Nanobody designs against glucose-6-phosphate isomerase

The target was glucose-6-phosphate isomerase from Planctomycetota, possibly a single domain of it: MATEPMVKDLDSGNQYQSLLKPPATNGLHAGRVYLEPGGQCGRHSTGQKEEMLVFLSGKGQALIEKKILPVGAGKIAYIPPNTEHNIVNNSNEPLSYIFCVMPVHDKE

The starting nanobody, numbered sequentially rather than by an antibody scheme, was: QVQLQESGGGLVQAGGSLRLSCVASGRIKSDNFMVWFRQAPGKERKFVAAILEDGEFYAESVKGRFTISRDNAKNTVHLQMNSLKPEDTAVYYCHSNSSTDSRNYWGKGTQVTVSS

Backbone model:
Amino acid sequence: MATEPMVKDLDSGNQYQSLLKPPATNGLHAGRVYLEPGGQCGRHSTGQKEEMLVFLSGKGQALIEKKILPVGAGKIAYIPPNTEHNIVNNSNEPLSYIFCVMPVHDKE
Amino acid sequence: QVQLQESGGGLVQAGGSLRLSCVASGRIKSDNFMVWFRQAPGKERKFVAAILEDGEFYAESVKGRFTISRDNAKNTVHLQMNSLKPEDTAVYYCHSNSSTDSRNYWGKGTQVTVSS
């Protein structure tokens, strides 16, 4: 079955929302993350994927390898393959963002 | 399963210093985000400082005055508070979260009172 176009609402919830994933997509995986003050998404590697983050509201810090970069509403972040990273909320307000990941593969 | 106990609070004159400690009953791991919050009377709880294996983070109002540190051998996180101001008066809470078990742990708090 071919994948179909869709439009999906972001709910008003204060927790994770799964947005897109296979098999509804051909490889794109996306979700909305919600971090309370003092929260973190958790340190992990992108592995064989590349990742874009779209920050919707709030502010915090991206820990990408050994770099600490400010993030928040109105910013995007790109995280290359095989890159350890974490997102932390060191503020007084919730931090909300969408992640989008796509598999990358060797050139053949 | 982790219990947190704060200590080191008290009464101090403006310009003074206090050192807060937070002792964990369980082992503090590298993925534990250890956070200090404070809550002044009638106000919402606010972020103060945090420490993770790969970074230390501070609220703007305390940068340069407060220093967070950890001693993993003693399962302890410290908050060194210098140049204290009356607006720093609050109950200070230790908080821990881990990406591994997604649990949030809170201490009971320790009172800090800064007199003018």
């Amino acid at each position: 079955m071919a994948t179909e176009p869709m439009v999906k609402d972001l709910d008003s919830g204060n927790q994770y929302q799964s947005l897109l994933k296979p098999p509804a997509t051909n490889g794109l995986h996306a979700g909305r993350v919600y971090l309370e003050p003092g929260g973190q998404c958790g340190r992990h590697s992108t592995g064989q994927k590349e990742e874009m983050l779209v920050f919707l509201s709030g502010k915090g810090q991206a820990l990408i390898e050994k770099k600490i970069l400010p993030v928040g509403a109105g910013k995007i972040a790109y995280i290359p393959p095989n890159t350890e990273h974490n997102i932390v909320n060191n503020s007084n307000e919730p931090l909300s963002y969408i992640f989008c990941v796509m598999p990358v593969h060797d050139k053949e | 399963q982790v219990q947190l106990q704060e200590s080191g609070g008290g009464l101090v004159q403006a310009g003074g210093s206090l050192r807060l400690s937070c002792v964990a009953s369980g082992r503090i791991k590298s993925d534990n985000f250890m956070v200090w919050f404070r809550q002044a009377p009638g106000k919402e709880r606010k972020f103060v400082a945090a420490i993770l294996e790969d970074g230390e983070f501070y609220a703007e109002s305390v940068k340069g005055r407060f220093t967070i540190s950890r001693d993993n051998a003693k399962n302890t996180v410290h908050l060194q508070m210098n140049s204290l101001k009356p607006e720093d008066t609050a109950v200070y809470y230790c908080h821990s979260n881990s990406s591994t078990d997604s649990r949030n742990y809170w201490g009971k708090g320790t009172q800090v009172t800064v007199s003018s």

All structures and binding effects described here were computed, not measured.

The first design combined Phe57Arg and Tyr58Asp in the binder's CDR2 with Ser99Arg in CDR3. Phe57 had rested on the target's Gln61, Leu63, Val88 and Asn90, Tyr58 had grazed Asn90, and Ser99 had lain against Gly42. Computed binding went down sharply, and no reliable pose emerged. Putting a charge on the partly hydrophobic patch under position 57 was one plausible cause.

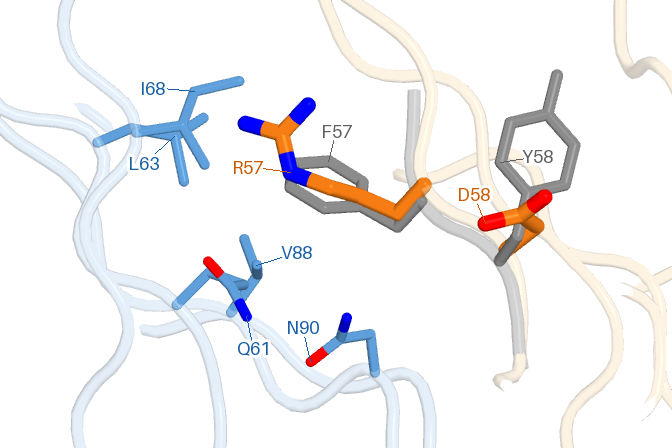
Binder mutations Phe57Arg and Tyr58Asp near the target's Leu63, Val88 and Asn90, with old side chains gray, new ones orange and target residues blue. Each close-up shows one of several predicted models, with close polar atoms joined by dashes; the description keeps to bonds found in a majority of the models.

Next came Asp31Lys in CDR1, where the aspartate's backbone had hydrogen-bonded to the target's Gln40. This was predicted to be very damaging, leaving the binder's placement uncertain. Lysine can make the same backbone bond, so the contacts did not explain the loss.

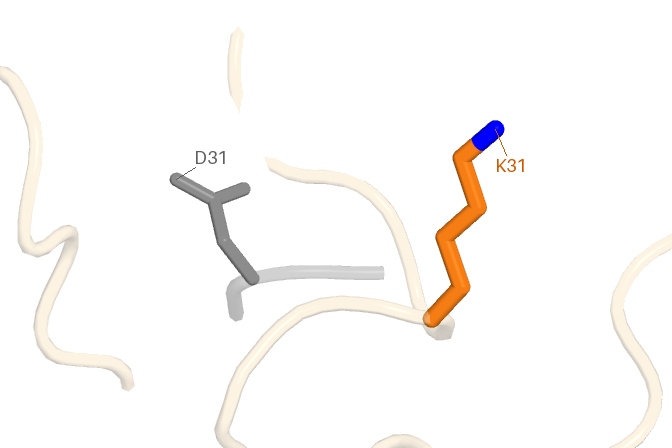
Asp31Lys, with no target residue close enough to draw.

The third design carried Leu52Phe, Phe57Asn, Tyr58Arg and Asn97Tyr. Besides the contacts at 57 and 58, Leu52 had brushed the target's Gln40, Leu63, Asn86 and Val88, and Asn97 had hydrogen-bonded to Gln40 and the Gly38 backbone. Predicted binding was greatly reduced, with no dependable pose. Losing both an aromatic contact and a polar anchor may have been too much.

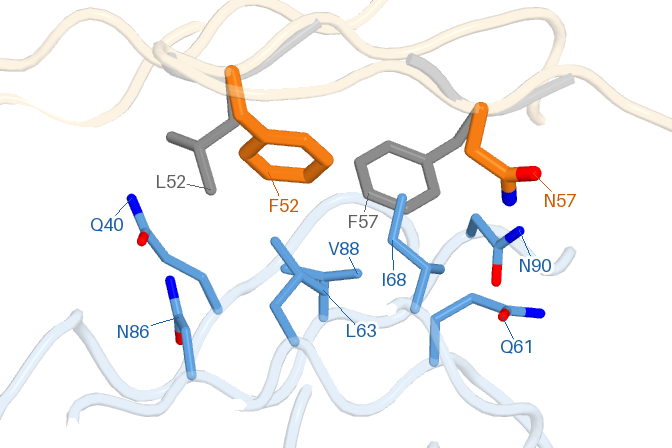
Phe57Asn and Leu52Phe near the target's Gln61, Leu63 and Val88.

Phe33Met, Phe57Arg, Asn97Leu and Ser99Arg followed, again changing the contacts at 57, 97 and 99. In CDR1, Phe33 had covered the target's Gly38, Gly39, Gln40 and Val88. The set was predicted to destabilize the complex severely, and the model settled on no clear arrangement. Two rings and a hydrogen-bonding amide had gone at once, so no single mutation could be blamed.

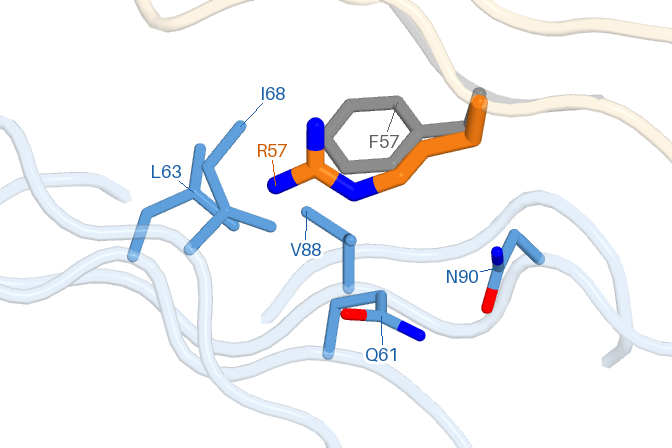
Phe57Arg near the target's Gln61, Leu63, Val88 and Asn90.

Phe33Gly was then tried with Tyr58Arg and Ser98Asp. Unlike the well-packed Phe33, Tyr58 and Ser98 had only skimmed the target, at Asn90 and Gln40 respectively. This was expected to be a far weaker binder and could not be placed with confidence. Stripping the side chain from position 33 seemed the likeliest cause.

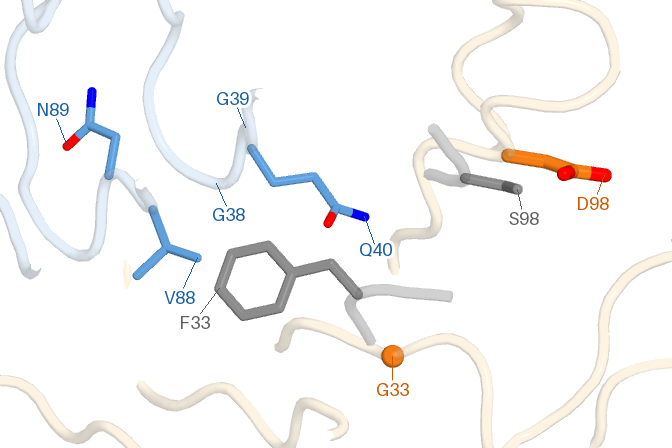
Phe33Gly and Ser98Asp near the target's Gly38, Gly39, Gln40 and Val88.

Phe33His, on its own, changed the ring lying over the target's two glycines and Val88. Computed binding went down steeply, without a trustworthy pose. Glycines leave their backbone exposed for a broad ring to lie on, and histidine was probably too small and polar for the job.

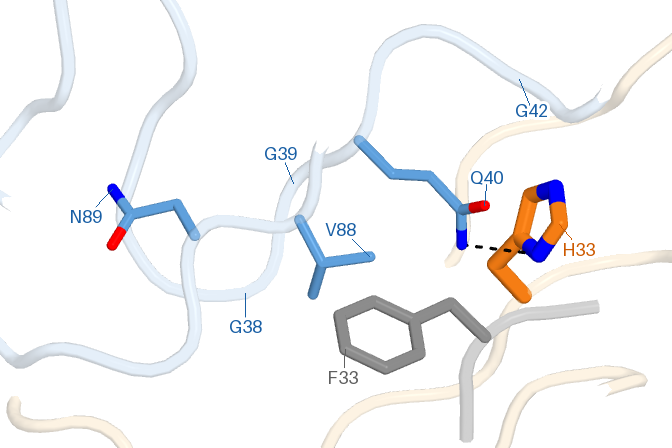
Phe33His beside the target's Gly38, Gly39, Gln40 and Val88.

Asn97Gly removed the amide that had reached the target's Gly38 and Gln40. The mutation was predicted to be highly damaging, and the docking became uncertain. Glycine offers no side-chain hydrogen bond and loosens a loop, and either could have mattered.

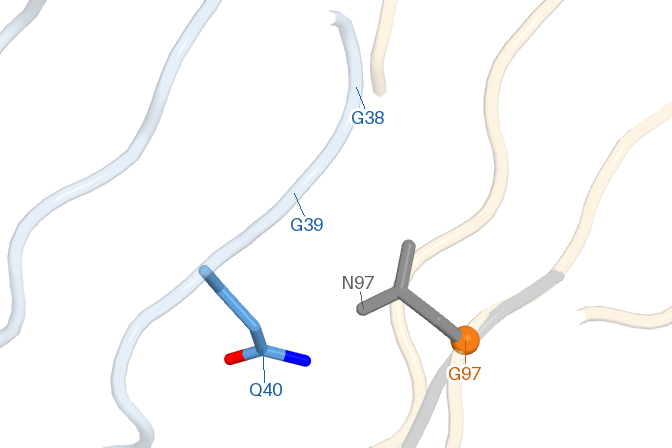
Asn97Gly beside the target's Gly38, Gly39 and Gln40.

Tyr58Asn replaced a ring that had only just reached the target's Asn90. Predicted binding was improved, and this became the running best. Asn58 touched Asn90 just as lightly, while the binder lost a hydrogen bond from Asn97 to Gln40 and the packing of Ser99 on Gly42. The contacts did not account for the gain.

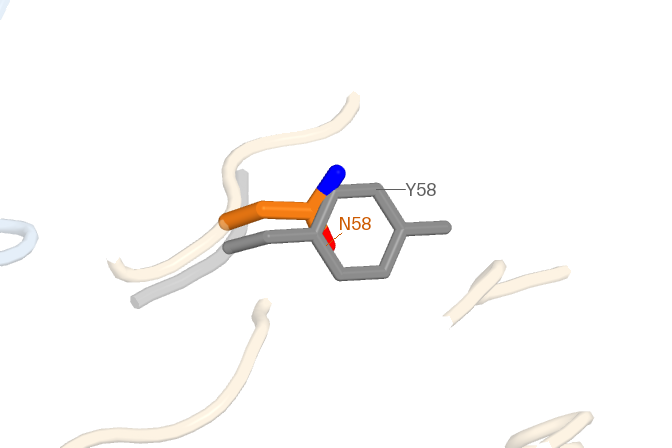
Tyr58Asn, with no target residue within drawing range.

Asp31Ser, Leu52Ile and Glu56Leu were added to that design. Asp31 had made its backbone bond to the target's Gln40, Leu52 had grazed Gln40, Asn86 and Val88, and Glu56 had brushed Ile68. Computed binding went up, and all three were carried forward. Ser31 kept the bond, Ile52 packed against Val88, and Leu56 made no lasting contact. The binder's Phe33 traded Gln40 for Asn89 and Asn90, while its Val35 and Phe47 stopped packing on Gly38. A snugger hydrophobic fit at Val88 may have helped, though no mutation was isolated.

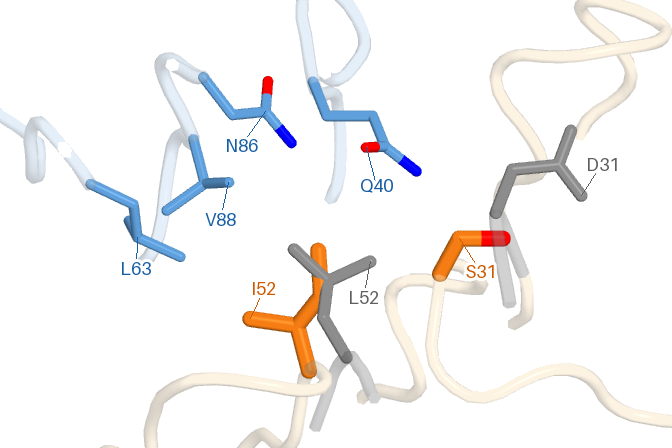
Leu52Ile and Asp31Ser near the target's Gln40, Leu63, Asn86 and Val88.

The next design brought Phe33Gln, Val35His and Asn97Thr. Phe33 had spanned the target's Gly38, Gly39 and Val88 to Asn90, Val35 had skimmed Gly38, and the Asn97 backbone had bonded to Gln40. Together they were predicted to destabilize the complex greatly, and no convincing pose remained. A flexible, polar glutamine was probably a poor substitute for the flat ring.

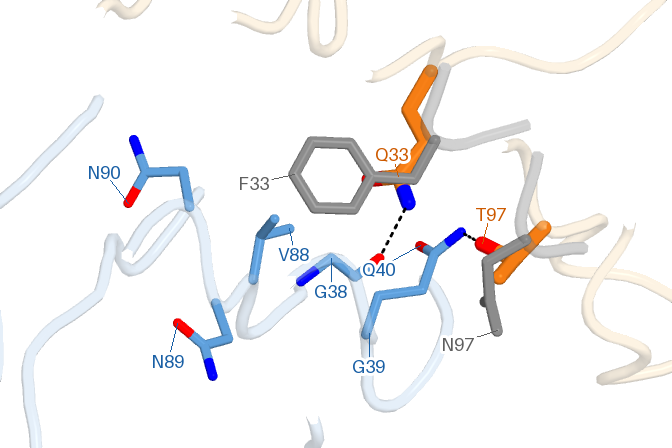
Phe33Gln and Asn97Thr near the target's Gly38, Gly39, Gln40 and Val88.

Phe33Tyr, Ile52Val, Phe57Trp and Ser99Gly came next. Phe33 had covered that same target surface, Ile52 had sat on Val88, Phe57 had met Gln61, Ile68 and Asn90, and Ser99 had grazed Gln40 and Gly42. The combination was predicted to be advantageous and became the running best.

Tyr33 packed on the target's Gly38 to Gln40, Val88 and Asn89, and hydrogen-bonded to the Asn89 backbone. Trp57 extended its position's reach to Leu63 and Val88, while Val52 and Gly99 touched only lightly. The binder's Val35 packed on Gly38 again, Asn97 bonded to Gly38 in place of His95, and Thr100 paired backbone to backbone with Gln40. Broader rings and a closer fit of CDR3 probably contributed, but the credit could not be divided.

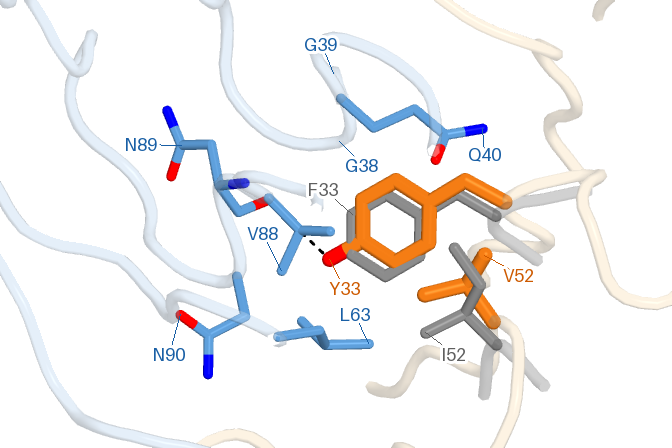
Phe33Tyr and Ile52Val near the target's Gly38, Gln40, Val88 and Asn89.

Ser31Pro, Tyr33Phe and Gly99Glu were then combined. Ser31 and Tyr33 had hydrogen-bonded to the target's Gln40 and Asn89 respectively, and Gly99 had skimmed Gln40 to Gly42. Predicted binding was drastically reduced, and the pose was unresolved. Phenylalanine had served at 33 before, so suspicion fell more on proline's rigid backbone or glutamate's bulk and charge.

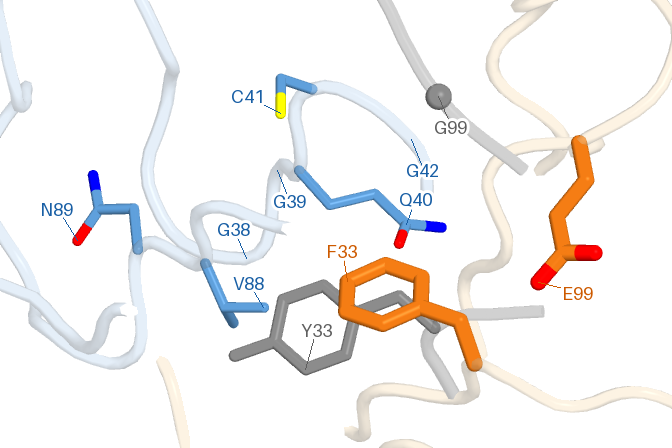
Tyr33Phe and Gly99Glu near the target's Gly38 to Gly42, Val88 and Asn89.

Tyr33Leu, Asn97Lys and Gly99Asn changed three residues facing the target's Gly38 to Gly42 loop, where Asn97 had bonded to Gly38 and Gln40. The result was expected to be a much weaker binder, with no secure placement. Leucine lacks the flat face and hydroxyl, and lysine was probably too long to replace the amide.

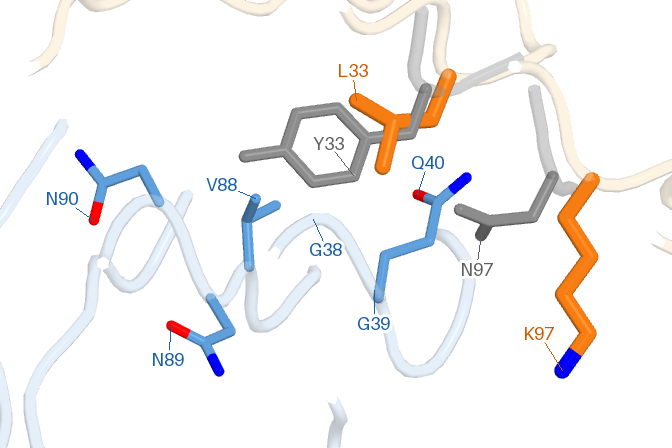
Tyr33Leu and Asn97Lys near the target's Gly38, Gln40 and Asn89.

In CDR2, Glu53Leu was joined by Asp54Thr and Gly55Tyr. Glu53 had formed a salt bridge with the target's Arg43, hydrogen-bonded to Asn86 and packed on Leu63, while its two neighbours had brushed Ile68. Computed binding went down a long way. Tyr55 packed on Ile68, but Leu53 and Thr54 held no stable contact, and the binder's Ser31 and Asn97 lost their bonds to Gln40 and Gly38 respectively. The new packing apparently could not make up for the lost polar links.

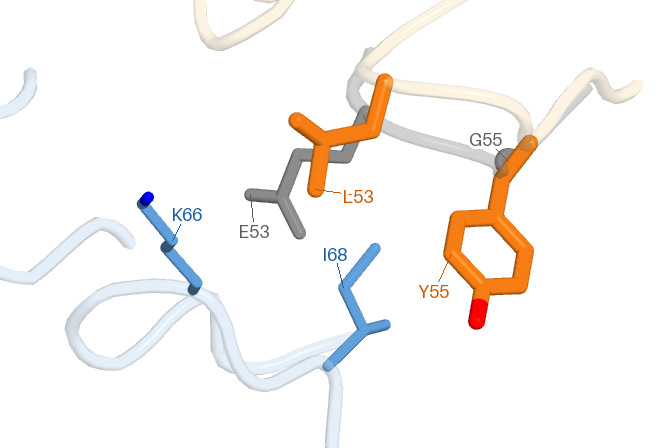
Glu53Leu and Gly55Tyr, with the target's Lys66 and Ile68.

Gly99Asn was tested alone, at the glycine that had lightly touched the target's Gln40, Cys41 and Gly42. Predicted binding was reduced. Asn99 packed on Gly42 and bonded to the Arg43 backbone, and the binder's His95 regained Gly38. However, Val35 and Asn97 lost their hold on Gly38, and Thr100 its backbone bond to Gln40. The larger side chain seemed to buy local contacts by displacing its neighbours.

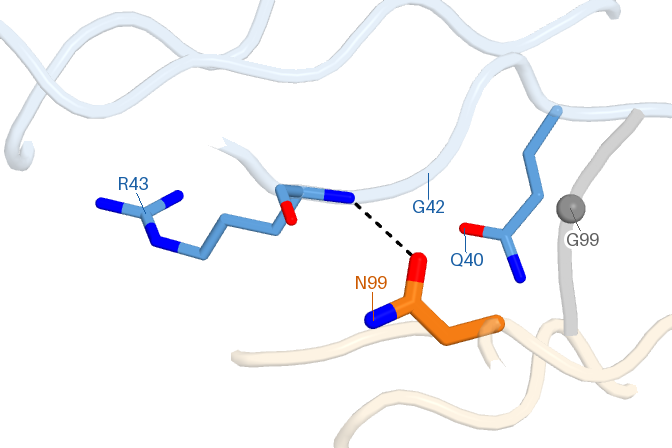
Gly99Asn beside the target's Gln40, Gly42 and Arg43.

Another design combined Glu53Gln, Gly55Phe and Ser98Phe. Glu53 had paired with the target's Arg43, Gly55 had grazed Ile68, and Ser98 had grazed Gln40 and Gly42. These mutations were predicted to be severely damaging, and no firm pose was found. Glutamine keeps glutamate's shape without its charge, but the two added rings could equally have been responsible.

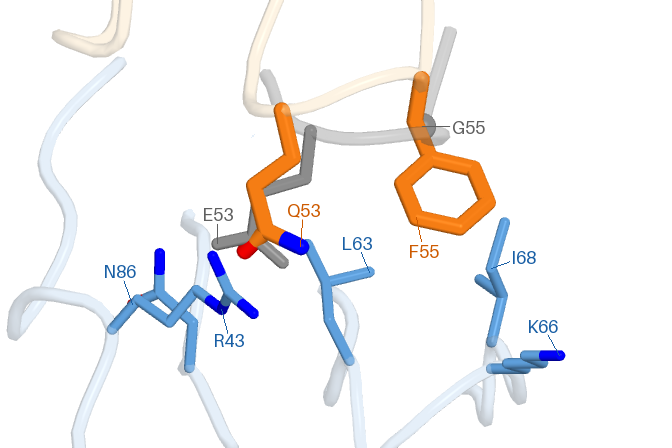
Glu53Gln and Gly55Phe near the target's Arg43, Leu63, Ile68 and Asn86.

Ser31Gly altered the residue whose backbone had bonded to the target's Gln40. It was predicted to destabilize the complex markedly, leaving the pose in doubt. The contacts gave no reason, although aspartate and serine may have held CDR1 in a shape that glycine and lysine did not.

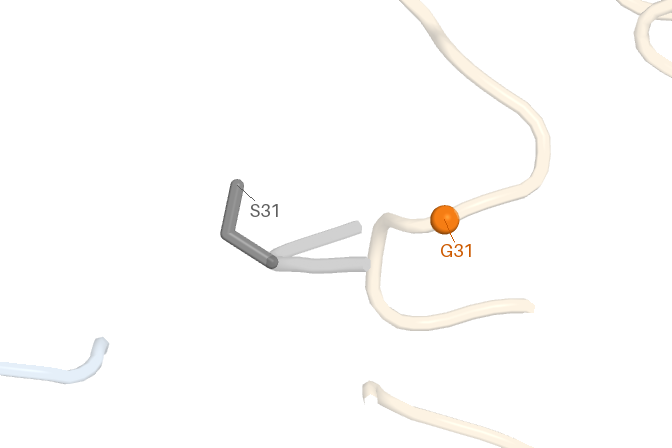
Ser31Gly, with no target residue near enough to show.

Asp54His, Gly99Thr and Thr100Leu were made together. Asp54 had brushed the target's Ile68 and Gly99 had skimmed Gln40 to Gly42, while Thr100 had packed on Cys41 and made backbone bonds with Gln40 and Cys41. Computed binding went down heavily, with no credible pose. Extra bulk at 99 and 100 may have prevented that close backbone pairing.

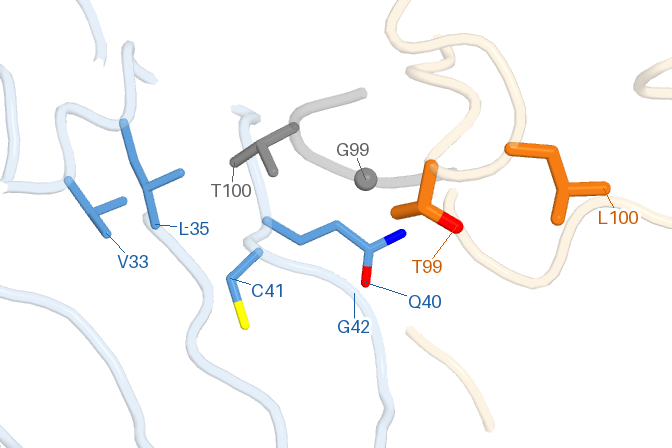
Thr100Leu and Gly99Thr near the target's Val33, Leu35 and Gln40 to Gly42.

The best design overall therefore carried Asp31Ser, Phe33Tyr, Leu52Val, Glu56Leu, Phe57Trp, Tyr58Asn and Ser99Gly. It had a confidently modelled interface and was expected to be a far stronger binder than the start.

Its sequence was: QVQLQESGGGLVQAGGSLRLSCVASGRIKSSNYMVWFRQAPGKERKFVAAIVEDGLWNAESVKGRFTISRDNAKNTVHLQMNSLKPEDTAVYYCHSNSGTDSRNYWGKGTQVTVSS

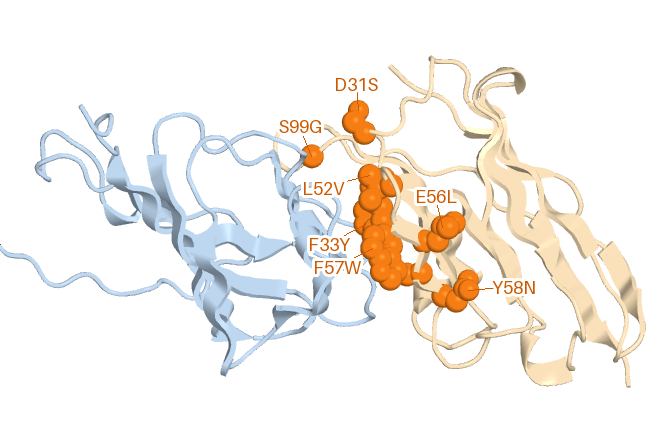
The final complex, with the target pale blue, the binder pale orange and side chains that differ from the start as orange spheres.

For this target, the predictions favored two broad aromatic residues on the binder: tyrosine at 33, over the target's Gly38, Gly39 and Val88, and tryptophan at 57, across Gln61, Leu63, Ile68, Val88 and Asn90. Both arrived in the same design, and phenylalanine also served at each. Around them, the favored binder had Glu53 to meet the target's Arg43, and Ser31, Asn97 and Thr100 to hydrogen-bond with the loop from Gly38 to Cys41. Its Val35, Phe37 and Phe47 added packing on the target's Gly38, Pro37 and Asn90 respectively.

The predictions also favored a modest aliphatic side chain at 52, asparagine over tyrosine at 58, and a very small residue at 99. Single mutations argued against lysine or glycine at 31, histidine at 33, glycine at 97 and asparagine at 99. Combined mutations argued, less firmly, against giving up either ring or the charge at 53, and against crowding CDR3 where it met the target's backbone.